Side-chain swaps in an antibody Fv against a DUF2795 protein

The target is a DUF2795 domain-containing protein from Saccharopolyspora.

Target sequence: MSGPPRGELLRLLSGVDYPATKQQIHEKLVAQGAPPACLAALEDLPEGTYVEPDTALQAIPYQSG

Starting Fv, numbered sequentially along each chain: VH: EVQLVQSGAEVKKPGSSVKVSCKASGGSFSSDAFSWVRQAPGQGLEWMGGIRPVFGTTNYAQKFQGRVTITADESTSTAYMELSSLRSEDTAVYYCARKEISSPNFGRYSWGQGTLVTVSS VL: NFMLTQPHSVSESPGKTVTISCTRSSGNIGGYSVYWYQQRPGSAPTTVIYRNSYRPSGVPDRFSGSIDSSSNSASLTISGLKTEDEADYYCQSSDTSGNVRVFGGGTKLTVL

This is the structural model for those sequences.
């Protein structure tokens, strides 16, 4: 299985102030000290505004090259 | 500031292989994504494949599946693309491109200078 | 899986505004980040827009990117055209999983 554990992603996403855009989520995860793999996984989040952590997590596909 | 420096031009015979290197500096090599893109003379940009070193994953365009191998060496911060069974239509400039994950340039691509590969008998 | 279609060429006078379109053949364009690259003759591409509408530092604010869901297209808009903007412009996007990257065919911008 490639990519960070989904539970870790959810924990980090839960610290974001929603509603949040992809850019705002990225900025918050950086501020929270997210591991590089989690920031790399976030790159695959579609552009848009997200209203809660679970919806954002579901929008991040499992990682591929 | 990230920079990408590619290996020099190559002249190859049909049926042989070429391996192009892309030395990255700056940023975080392992977390960034690296793509290989080629451009035949007078033609547009064509994606060949990519690698995400932190995940250890590769992905290839269908057209090149079976002929292209993309690798990364984290100890030297270098990505490689090897194309086998070369044909004359593989004559092109080969670029590496790096998608940055670090702020403030989250998601931006930086490009190498290109490597001309000429395939002729 | 999908194609990105750009006009082959566009032209406009210095000081004016040009818009280059990039239409996605399938899937919602808004769901996949769009990138725009400028390539002058003999040079490597450089990024002018990433993730739909962001500009790298050093790219003038007269370059802008947008998405139109109703036409399933992205646009690169260059205002205040300068002769140095004369170049080929490519859009790029990906499929649902991010596994496949696709470039548009490119648009030759002439400033005259």
């Amino acid at each position: 299985m490639s990519g960070p554990p989904r539970g870790e992603l959810l924990r980090l996403l839960s610290g974001v102030d929603y509603p949040a855009t992809k850019q705002q989520i990225h900025e918050k995860l950086v501020a929270q000290g997210a591991p590089p793999a989690c920031l790399a996984a976030l790159e695959d989040l579609p552009e848009g505004t997200y209203v809660e952590p679970d919806t954002a997590l579901q929008a991040i596909p499992y990682q591929s090259g | 500031e990230v920079q990408l420096v590619q290996s020099g031009a190559e002249v190859k015979k049909p049926g042989s292989s070429v391996k192009v290197s892309c030395k990255a500096s700056g940023g975080s090599f392992s977390s960034d994504a690296f793509s290989w893109v080629r451009q035949a003379p007078g033609q547009g940009l064509e994606w060949m494949g990519g690698i995400r070193p932190v995940f250890g994953t590769t992905n290839y365009a269908q057209k090149f599946q079976g002929r292209v191998t993309i690798t990364a060496d984290e100890s030297t911060s270098t990505a490689y693309m090897e194309l086998s069974s070369l044909r004359s239509e593989d004559t092109a400039v080969y670029y590496c491109a790096r998608k940055e994950i670090s702020s403030p340039n989250f998601g931006r691509y930086s490009w190498g200078q290109g490597t001309l590969v000429t395939v002729s008998s | 899986n999908f194609m990105l279609t750009q006009p082959h060429s566009v032209s406009e006078s210095p000081g004016k505004t040009v818009t280059i379109s990039c239409t996605r053949s399938s899937g919602n364009i808004g769901g996949y980040s769009v990138y725009w690259y400028q390539q002058r003759p003999g040079s490597a591409p450089t990024t002018v827009i990433y993730r739909n509408s962001y500009r790298p530092s050093g790219v003038p604010d007269r370059f802008s990117g947008s998405i139109d869901s109703s036409s399933n297209s992205a646009s690169l808009t260059i205002s205040g055209l300068k002769t140095e903007d004369e170049a080929d412009y490519y859009c790029q996007s990906s499929d649902t999983s991010g596994n496949v990257r696709v470039f548009g065919g490119g648009t030759k911008l002439t400033v005259l």

None of these binders has been made or assayed; all structures and binding effects are predictions.

The first mutant is heavy Asn59Glu + light Asn52Ile. Heavy Asn59 rests against target Gly65, and light Asn52 grazes target Glu47. Following these swaps, predicted binding is reduced, so the starting design remains the parent. The mutant cannot be placed reliably on the target, leaving no contacts to show which swap is responsible.

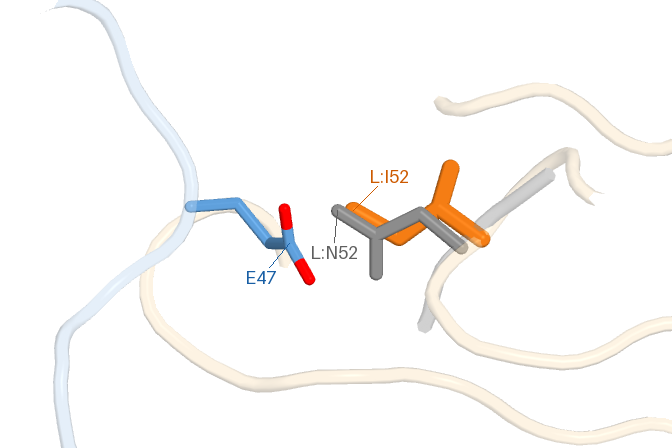
Light Asn52Ile beside target Glu47, with the old side chain gray, the new one orange and the target blue. Dashes in these pictures mark polar contacts in a single prediction; the discussion ignores those that don't recur across predictions.

Heavy Tyr109Asp changes a CDR-H3 residue that has no stable contact with the target. This mutant's predicted affinity is much higher than the parent's, and it becomes the new parent. Asp109 makes no stable contact either, but heavy Val54 now meets target Pro36, and light Arg101 forms a salt bridge with target Glu43. The benefit is probably indirect, perhaps through how the loops settle.

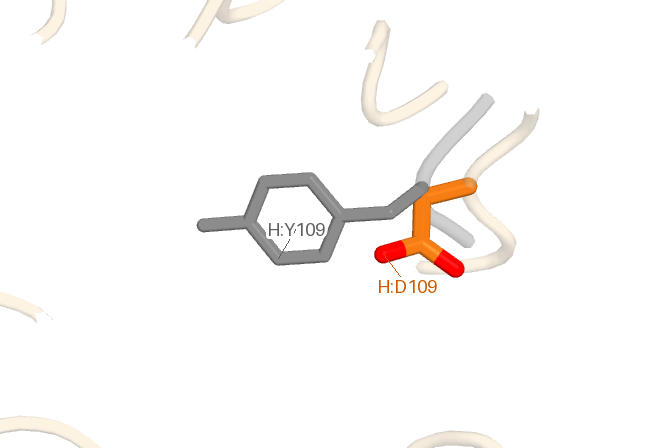
Heavy Tyr109Asp, with no target residue near enough to draw.

Heavy Ile101Val + heavy Phe106Asn shrinks two CDR-H3 side chains. Ile101 lies against target Leu39, Ala40 and Glu43, its backbone hydrogen-bonded to target His26; Phe106 covers target Lys22, His26, Leu42 and Glu43. Against the parent, the pair is predicted to lose heavily on binding. Val101 keeps the old contacts, while Asn106 hydrogen-bonds to target His26 and Glu43 but leaves Lys22 and Leu42. CDR-H2 also sheds contacts. Lost aromatic packing is a plausible cause, though the swaps are not separated.

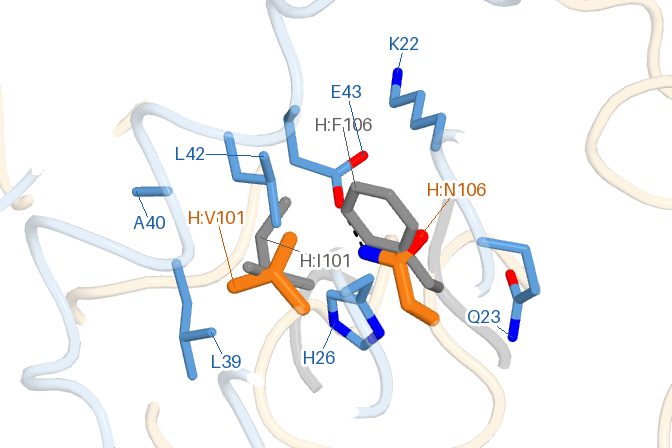
Heavy Ile101Val + heavy Phe106Asn among target Lys22, His26, Leu39, Leu42 and Glu43.

In light Ser33Ala + light Arg51Ile, the serine only brushes target Lys22 and Glu47. The arginine hydrogen-bonds to target Gln23 and pairs with Glu47, despite lying against the target's positive Lys22. The computed effect on binding is strongly detrimental, and the parent stays. No dependable pose emerges; the likely cost is that isoleucine can supply neither the hydrogen bond nor the salt bridge.

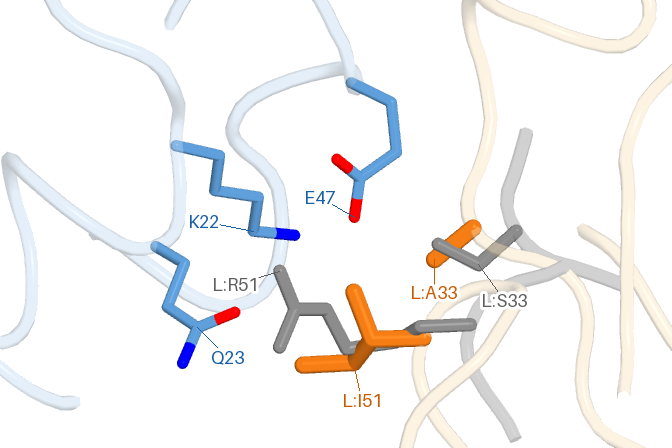
Light Ser33Ala + light Arg51Ile near target Lys22, Gln23 and Glu47.

Heavy Ser103Asp + light Ser33Tyr replaces one serine touching target Val30 and another skimming target Lys22 and Glu47. When these swaps enter the parent, predicted binding declines sharply, and they are dropped. The pose is too uncertain to give contacts. A charge beside valine or a bulky ring in a small space could each be at fault.

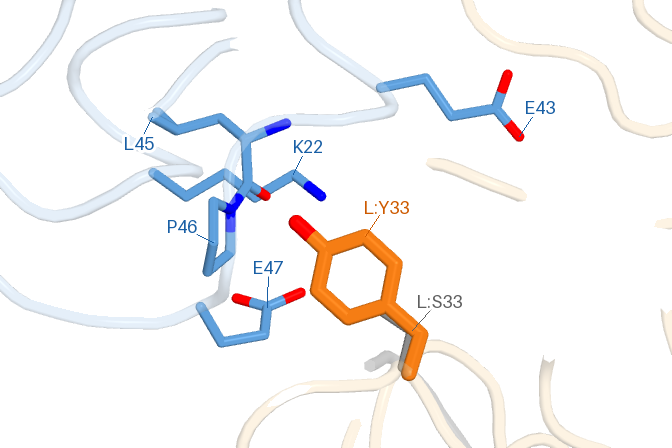
Light Ser33Tyr laid onto the parent's pose, with target Lys22, Glu43, Leu45, Pro46 and Glu47.

Next is heavy Phe55Leu + heavy Ile101Leu. Phe55, in CDR-H2, spans target Gly3, Pro4, Ala37, Ala40, Ala41 and Gln63, while Ile101 meets target His26, Leu39, Ala40 and Glu43. Following the swaps, modelled binding is enhanced, and both carry forward. Leu55 touches just target Ala37 and Ala40; Leu101 gives up target Leu39 but keeps its other partners. Leucine may fit this alanine-rich helix more comfortably, although the contacts alone do not explain the gain.

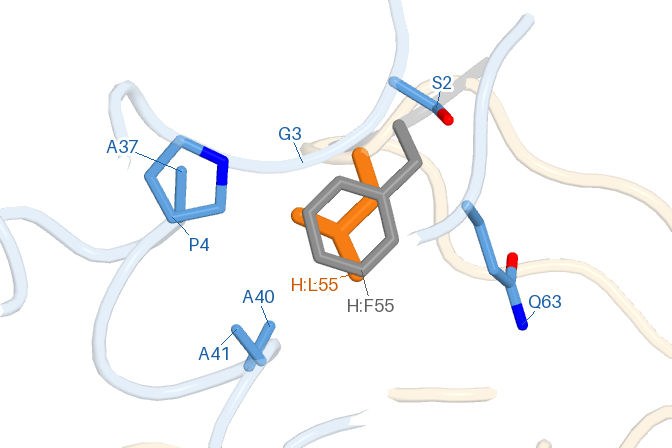
Heavy Phe55Leu with target Gly3, Pro4, Ala37, Ala40, Ala41 and Gln63.

Heavy Phe106Leu alone replaces the ring lying across target Lys22, His26, Leu42 and Glu43. The mutant's computed affinity is far lower than the parent's. Leu106 reaches only target Lys22 and His26, and the pose shifts: heavy Leu101 loses its backbone bond to target His26, and light Tyr54 leaves target Gln23. The broad ring appears to seat the Fv across two helical stretches, so it stays.

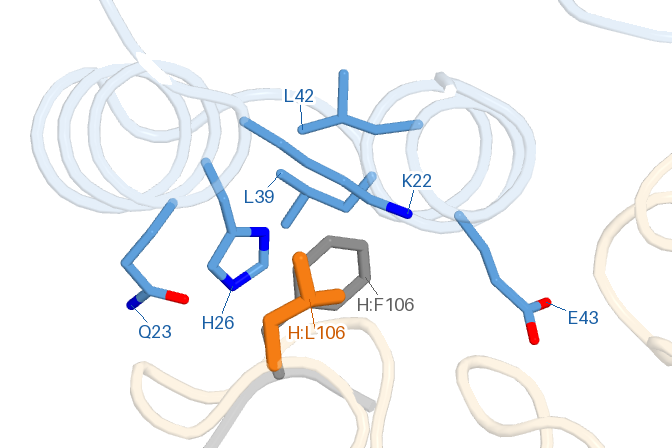
Heavy Phe106Leu among target Lys22, His26, Leu42 and Glu43.

Light Tyr32Arg + light Asn99Arg alters CDR-L1 and CDR-L3 residues that lack lasting target contacts in the parent. Against that parent, the pair is expected to win on binding, and it is kept. Arg32 hydrogen-bonds to the backbone of target Asp44 and rests on Pro46, while Arg99 meets target Gln63. Heavy Ser102 also gains target Leu39, and light Ser33 gains target Glu47. The long side chains probably extend the interface, and their charge may suit this acidic region.

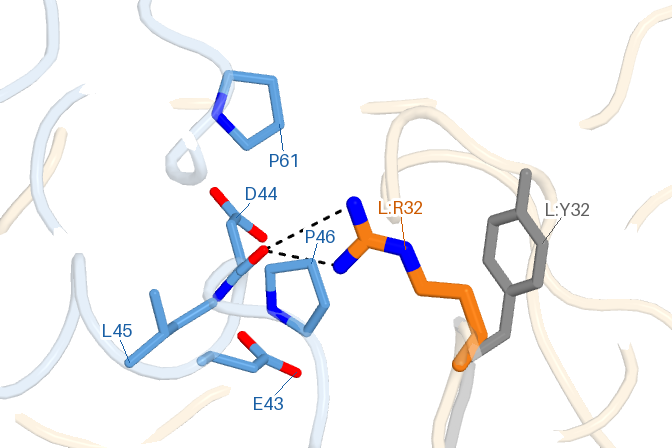
Light Tyr32Arg beside target Glu43, Asp44, Leu45, Pro46 and Pro61.

The next mutant is heavy Thr57Gln + heavy Phe106Tyr + light Arg51Gln + light Gly98Val. Thr57 and Gly98 graze target Ser2 and Asp44 respectively, Phe106 fills its usual site, and Arg51 bonds to target Gln23 and Glu47. The predicted effect on binding is detrimental, so the parent stands. Gln57 hydrogen-bonds to target Gln63, and Val98 meets target Glu43 and Asp44. However, Tyr106 loses target Leu42 and Glu43, and Gln51 makes neither of arginine's bonds. These losses presumably outweigh the additions.

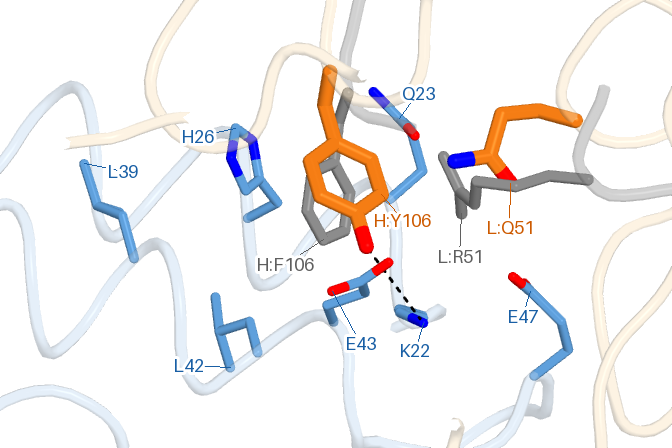
Heavy Phe106Tyr + light Arg51Gln with target Lys22, Gln23, His26, Leu42, Glu43 and Glu47.

Heavy Leu55Arg changes the residue sitting on target Ala37 and Ala40. When it is introduced into the parent, modelled binding declines steeply, and leucine is retained. Arg55 touches target Ser2 instead, and neighbouring heavy Val54 comes off target Pro36 and Ala37. A long, charged side chain seems poorly matched to this nonpolar patch.

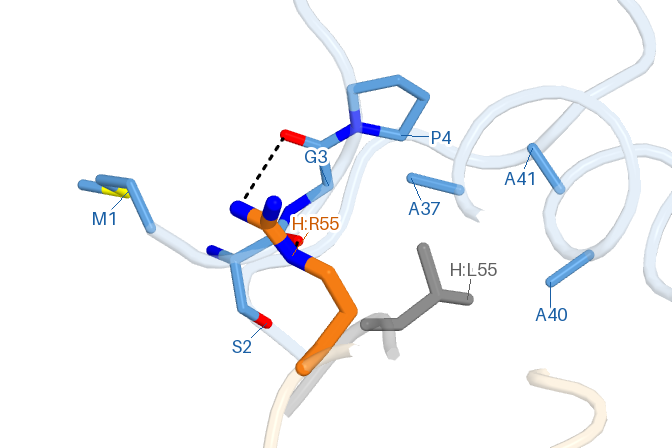
Heavy Leu55Arg near target Ser2, Ala37 and Ala40.

In heavy Ser31Asn + heavy Ser103Thr, Ser31 of CDR-H1 skims target Pro36 and Ala40, and Ser103 skims target His26. Following these swaps, predicted binding is essentially unaltered, and the parent stays. Asn31 settles against target Pro36, while Thr103 remains marginal. One small gain at the rim apparently counts for little.

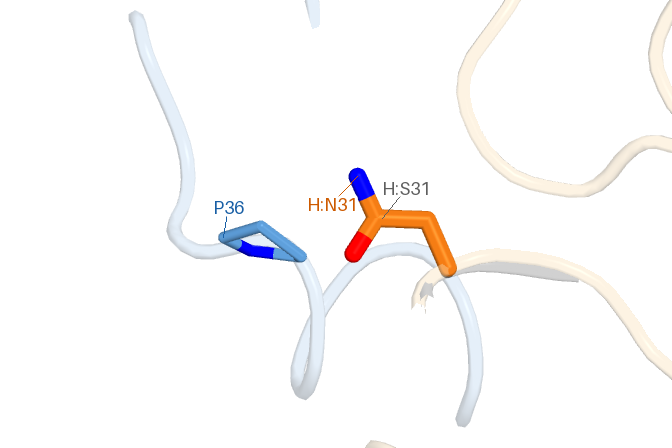
Heavy Ser31Asn beside target Pro36.

Heavy Ser31Asn + heavy Phe34Tyr + heavy Pro104Ser + light Gly30Lys revisits the serine near target Pro36. Phe34 has no stable target contact, Pro104 brushes target Gln23, and Gly30 brushes target Glu47. The mutant's modelled affinity is higher than the parent's, and all four swaps carry forward. Asn31 again meets target Pro36, Ser104 stays marginal, and neither Tyr34 nor Lys30 holds the target. Since Asn31 brought no gain alongside heavy Thr103, the other swaps may act indirectly, but the contacts leave this unexplained.

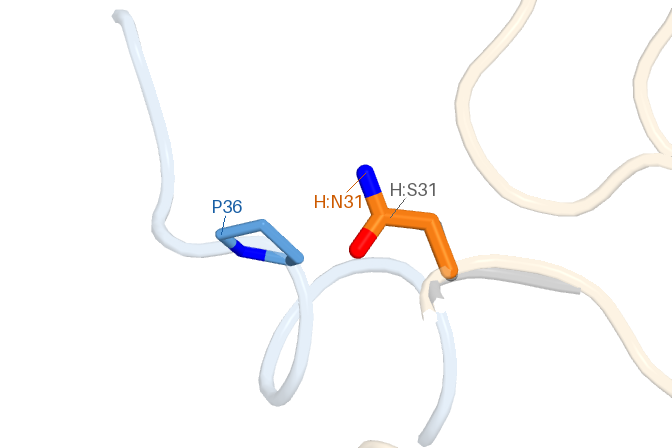
Heavy Ser31Asn with target Pro36.

Next comes heavy Leu55Gln + light Gly31Pro + light Ser97Thr + light Arg99Asp. Leu55 covers target Ala37 and Ala40, and Gly31 shares a backbone hydrogen bond with target Glu47. Ser97 and Arg99 graze target Pro61 and Tyr62 respectively. Against the parent, this set likely loses on predicted binding and is dropped. Gln55 keeps both alanines and hydrogen-bonds to the backbone of target Ala37; Pro31 keeps the backbone bond and adds target Pro46; Thr97 and Asp99 remain peripheral. These contacts do not explain the loss. Burying an amide or adding negative charge near an acidic surface might.

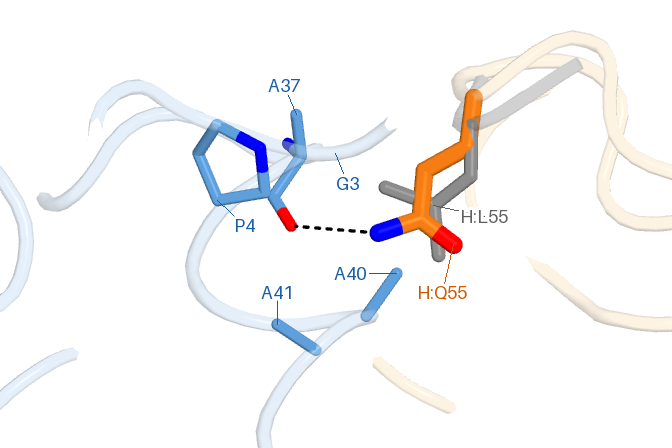
Heavy Leu55Gln among target Gly3, Pro4, Ala37, Ala40 and Ala41.

In heavy Ser102His + heavy Phe106Met, the serine lightly touches target His26, Val30, Pro36 and Leu39, and the ring covers target Lys22, His26, Leu42 and Glu43. The computed effect on binding is detrimental, and neither swap is kept. His102 rests on target Leu39, but Met106 holds only target Lys22 and His26, and light Gly31 loses its bond to target Glu47. As with leucine, incomplete filling of the ring's site is the likely cause.

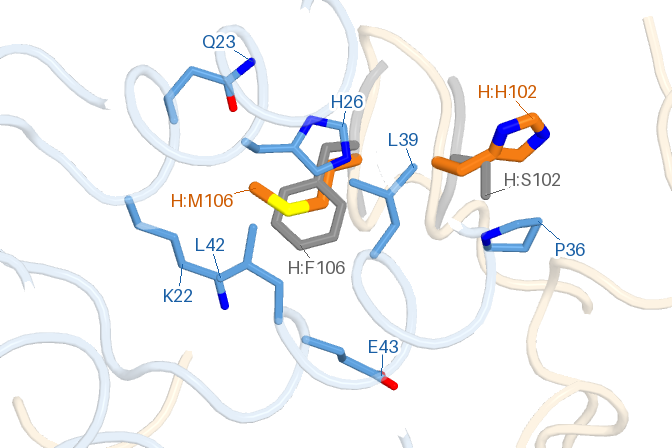
Heavy Ser102His + heavy Phe106Met with target Lys22, His26, Leu39, Leu42 and Glu43.

Heavy Leu101Met replaces a residue that lies on target Ala40 and Glu43 and bonds through its backbone to target His26. When it enters the parent, predicted binding declines, so leucine stays. Met101 keeps those contacts, but heavy Arg52 loses its hydrogen bond to the backbone of target Ala40, and light Arg32 leaves target Pro46. The longer, more flexible chain may disturb the surrounding fit.

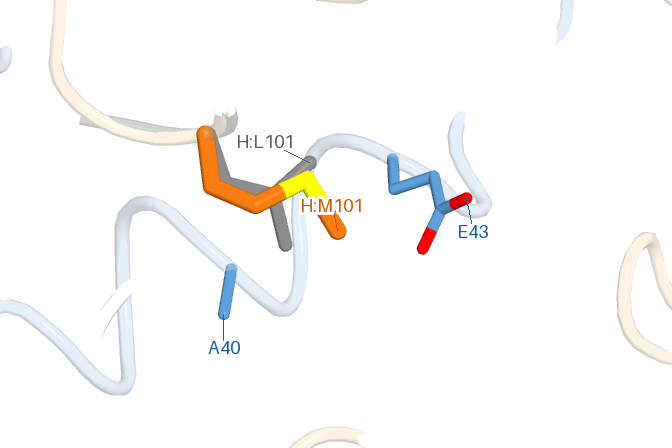
Heavy Leu101Met against target Ala40 and Glu43.

Light Arg32Met exchanges the arginine that bonds to the backbone of target Asp44 and rests on Pro46. Following the swap, modelled binding is about the same, and the parent is retained. Met32 still touches target Pro46 but makes no hydrogen bond, suggesting that neither the bond nor the charge is essential here.

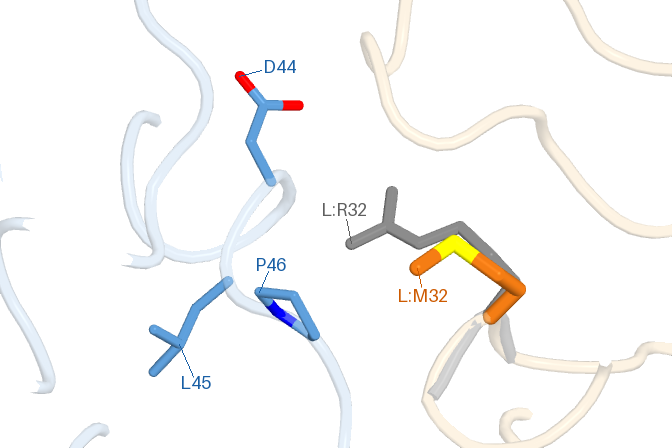
Light Arg32Met beside target Asp44, Leu45 and Pro46.

Heavy Leu55Phe + heavy Leu101Ile + light Arg32Tyr + light Arg99Asn restores four starting residues. The leucines together contact target His26, Ala37, Ala40 and Glu43; Arg32 holds target Asp44 and Pro46, and Arg99 grazes target Tyr62. This mutant's predicted affinity is far lower than the parent's, and it is discarded. Phe55 regains target Gly3 and Pro4, and Ile101 trades target Glu43 for Leu39. Tyr32 and Asn99 disengage, and light Gly31 loses its backbone bond. The four earlier swaps seem to matter as a group, though their shares are unresolved.

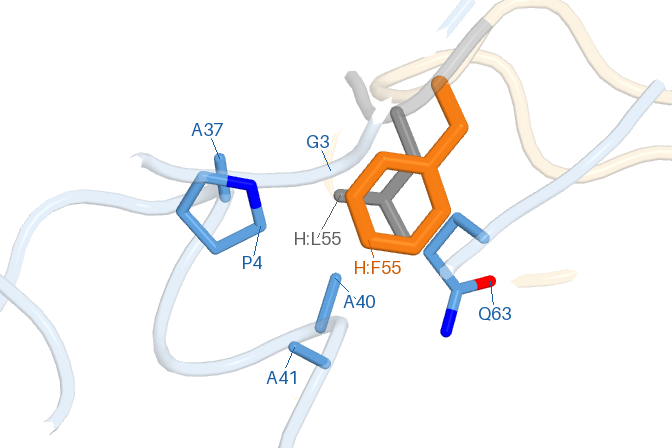
Heavy Leu55Phe with target Gly3, Pro4, Ala37 and Ala40.

The best design carries heavy Ser31Asn + Phe34Tyr + Phe55Leu + Ile101Leu + Pro104Ser + Tyr109Asp and light Gly30Lys + Tyr32Arg + Asn99Arg. It has a confidently modelled interface and is predicted to bind far better than the start.

Final sequence: VH: EVQLVQSGAEVKKPGSSVKVSCKASGGSFSNDAYSWVRQAPGQGLEWMGGIRPVLGTTNYAQKFQGRVTITADESTSTAYMELSSLRSEDTAVYYCARKELSSSNFGRDSWGQGTLVTVSS VL: NFMLTQPHSVSESPGKTVTISCTRSSGNIKGRSVYWYQQRPGSAPTTVIYRNSYRPSGVPDRFSGSIDSSSNSASLTISGLKTEDEADYYCQSSDTSGRVRVFGGGTKLTVL

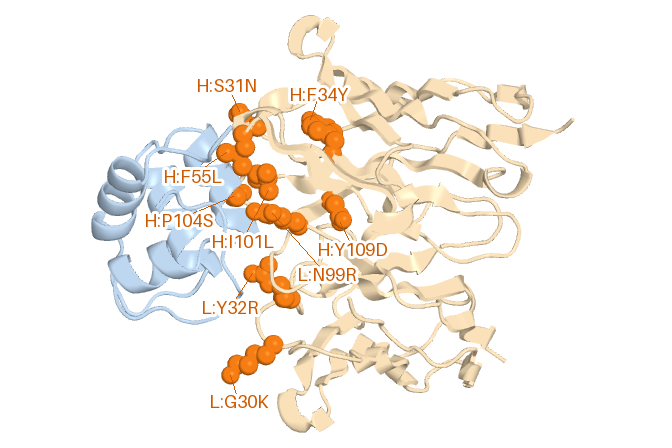
The whole final complex, with the target pale blue, the binder pale orange and side chains that differ from the start as orange spheres.

The predictions favor closely fitted nonpolar side chains on this target's helices. Heavy 106 prefers phenylalanine, the only residue tried that spans target Lys22, His26, Leu42 and Glu43. Heavy 55 and 101 do best as a pair of leucines over target Ala37, Ala40 and Glu43, with the backbone of heavy 101 bonded to target His26.

Around that core, the favored design meets acids with bases. Heavy Arg52, heavy Lys99 and light Arg101 pair with target Glu43, heavy Arg52 also with target Asp44, and light Arg51 with target Glu47. Light 32 accepts a long side chain, arginine or methionine, reaching target Pro46. Aspartate is strongly favored over tyrosine at heavy 109, even without a direct contact.

The predictions argue against replacing the ring at heavy 106, or placing arginine at heavy 55 or methionine at heavy 101. Removing light Arg51 also looks costly, though it is only tried alongside other swaps. Extra contacts alone do not ensure better predicted binding, especially when core packing or a salt bridge is lost with them.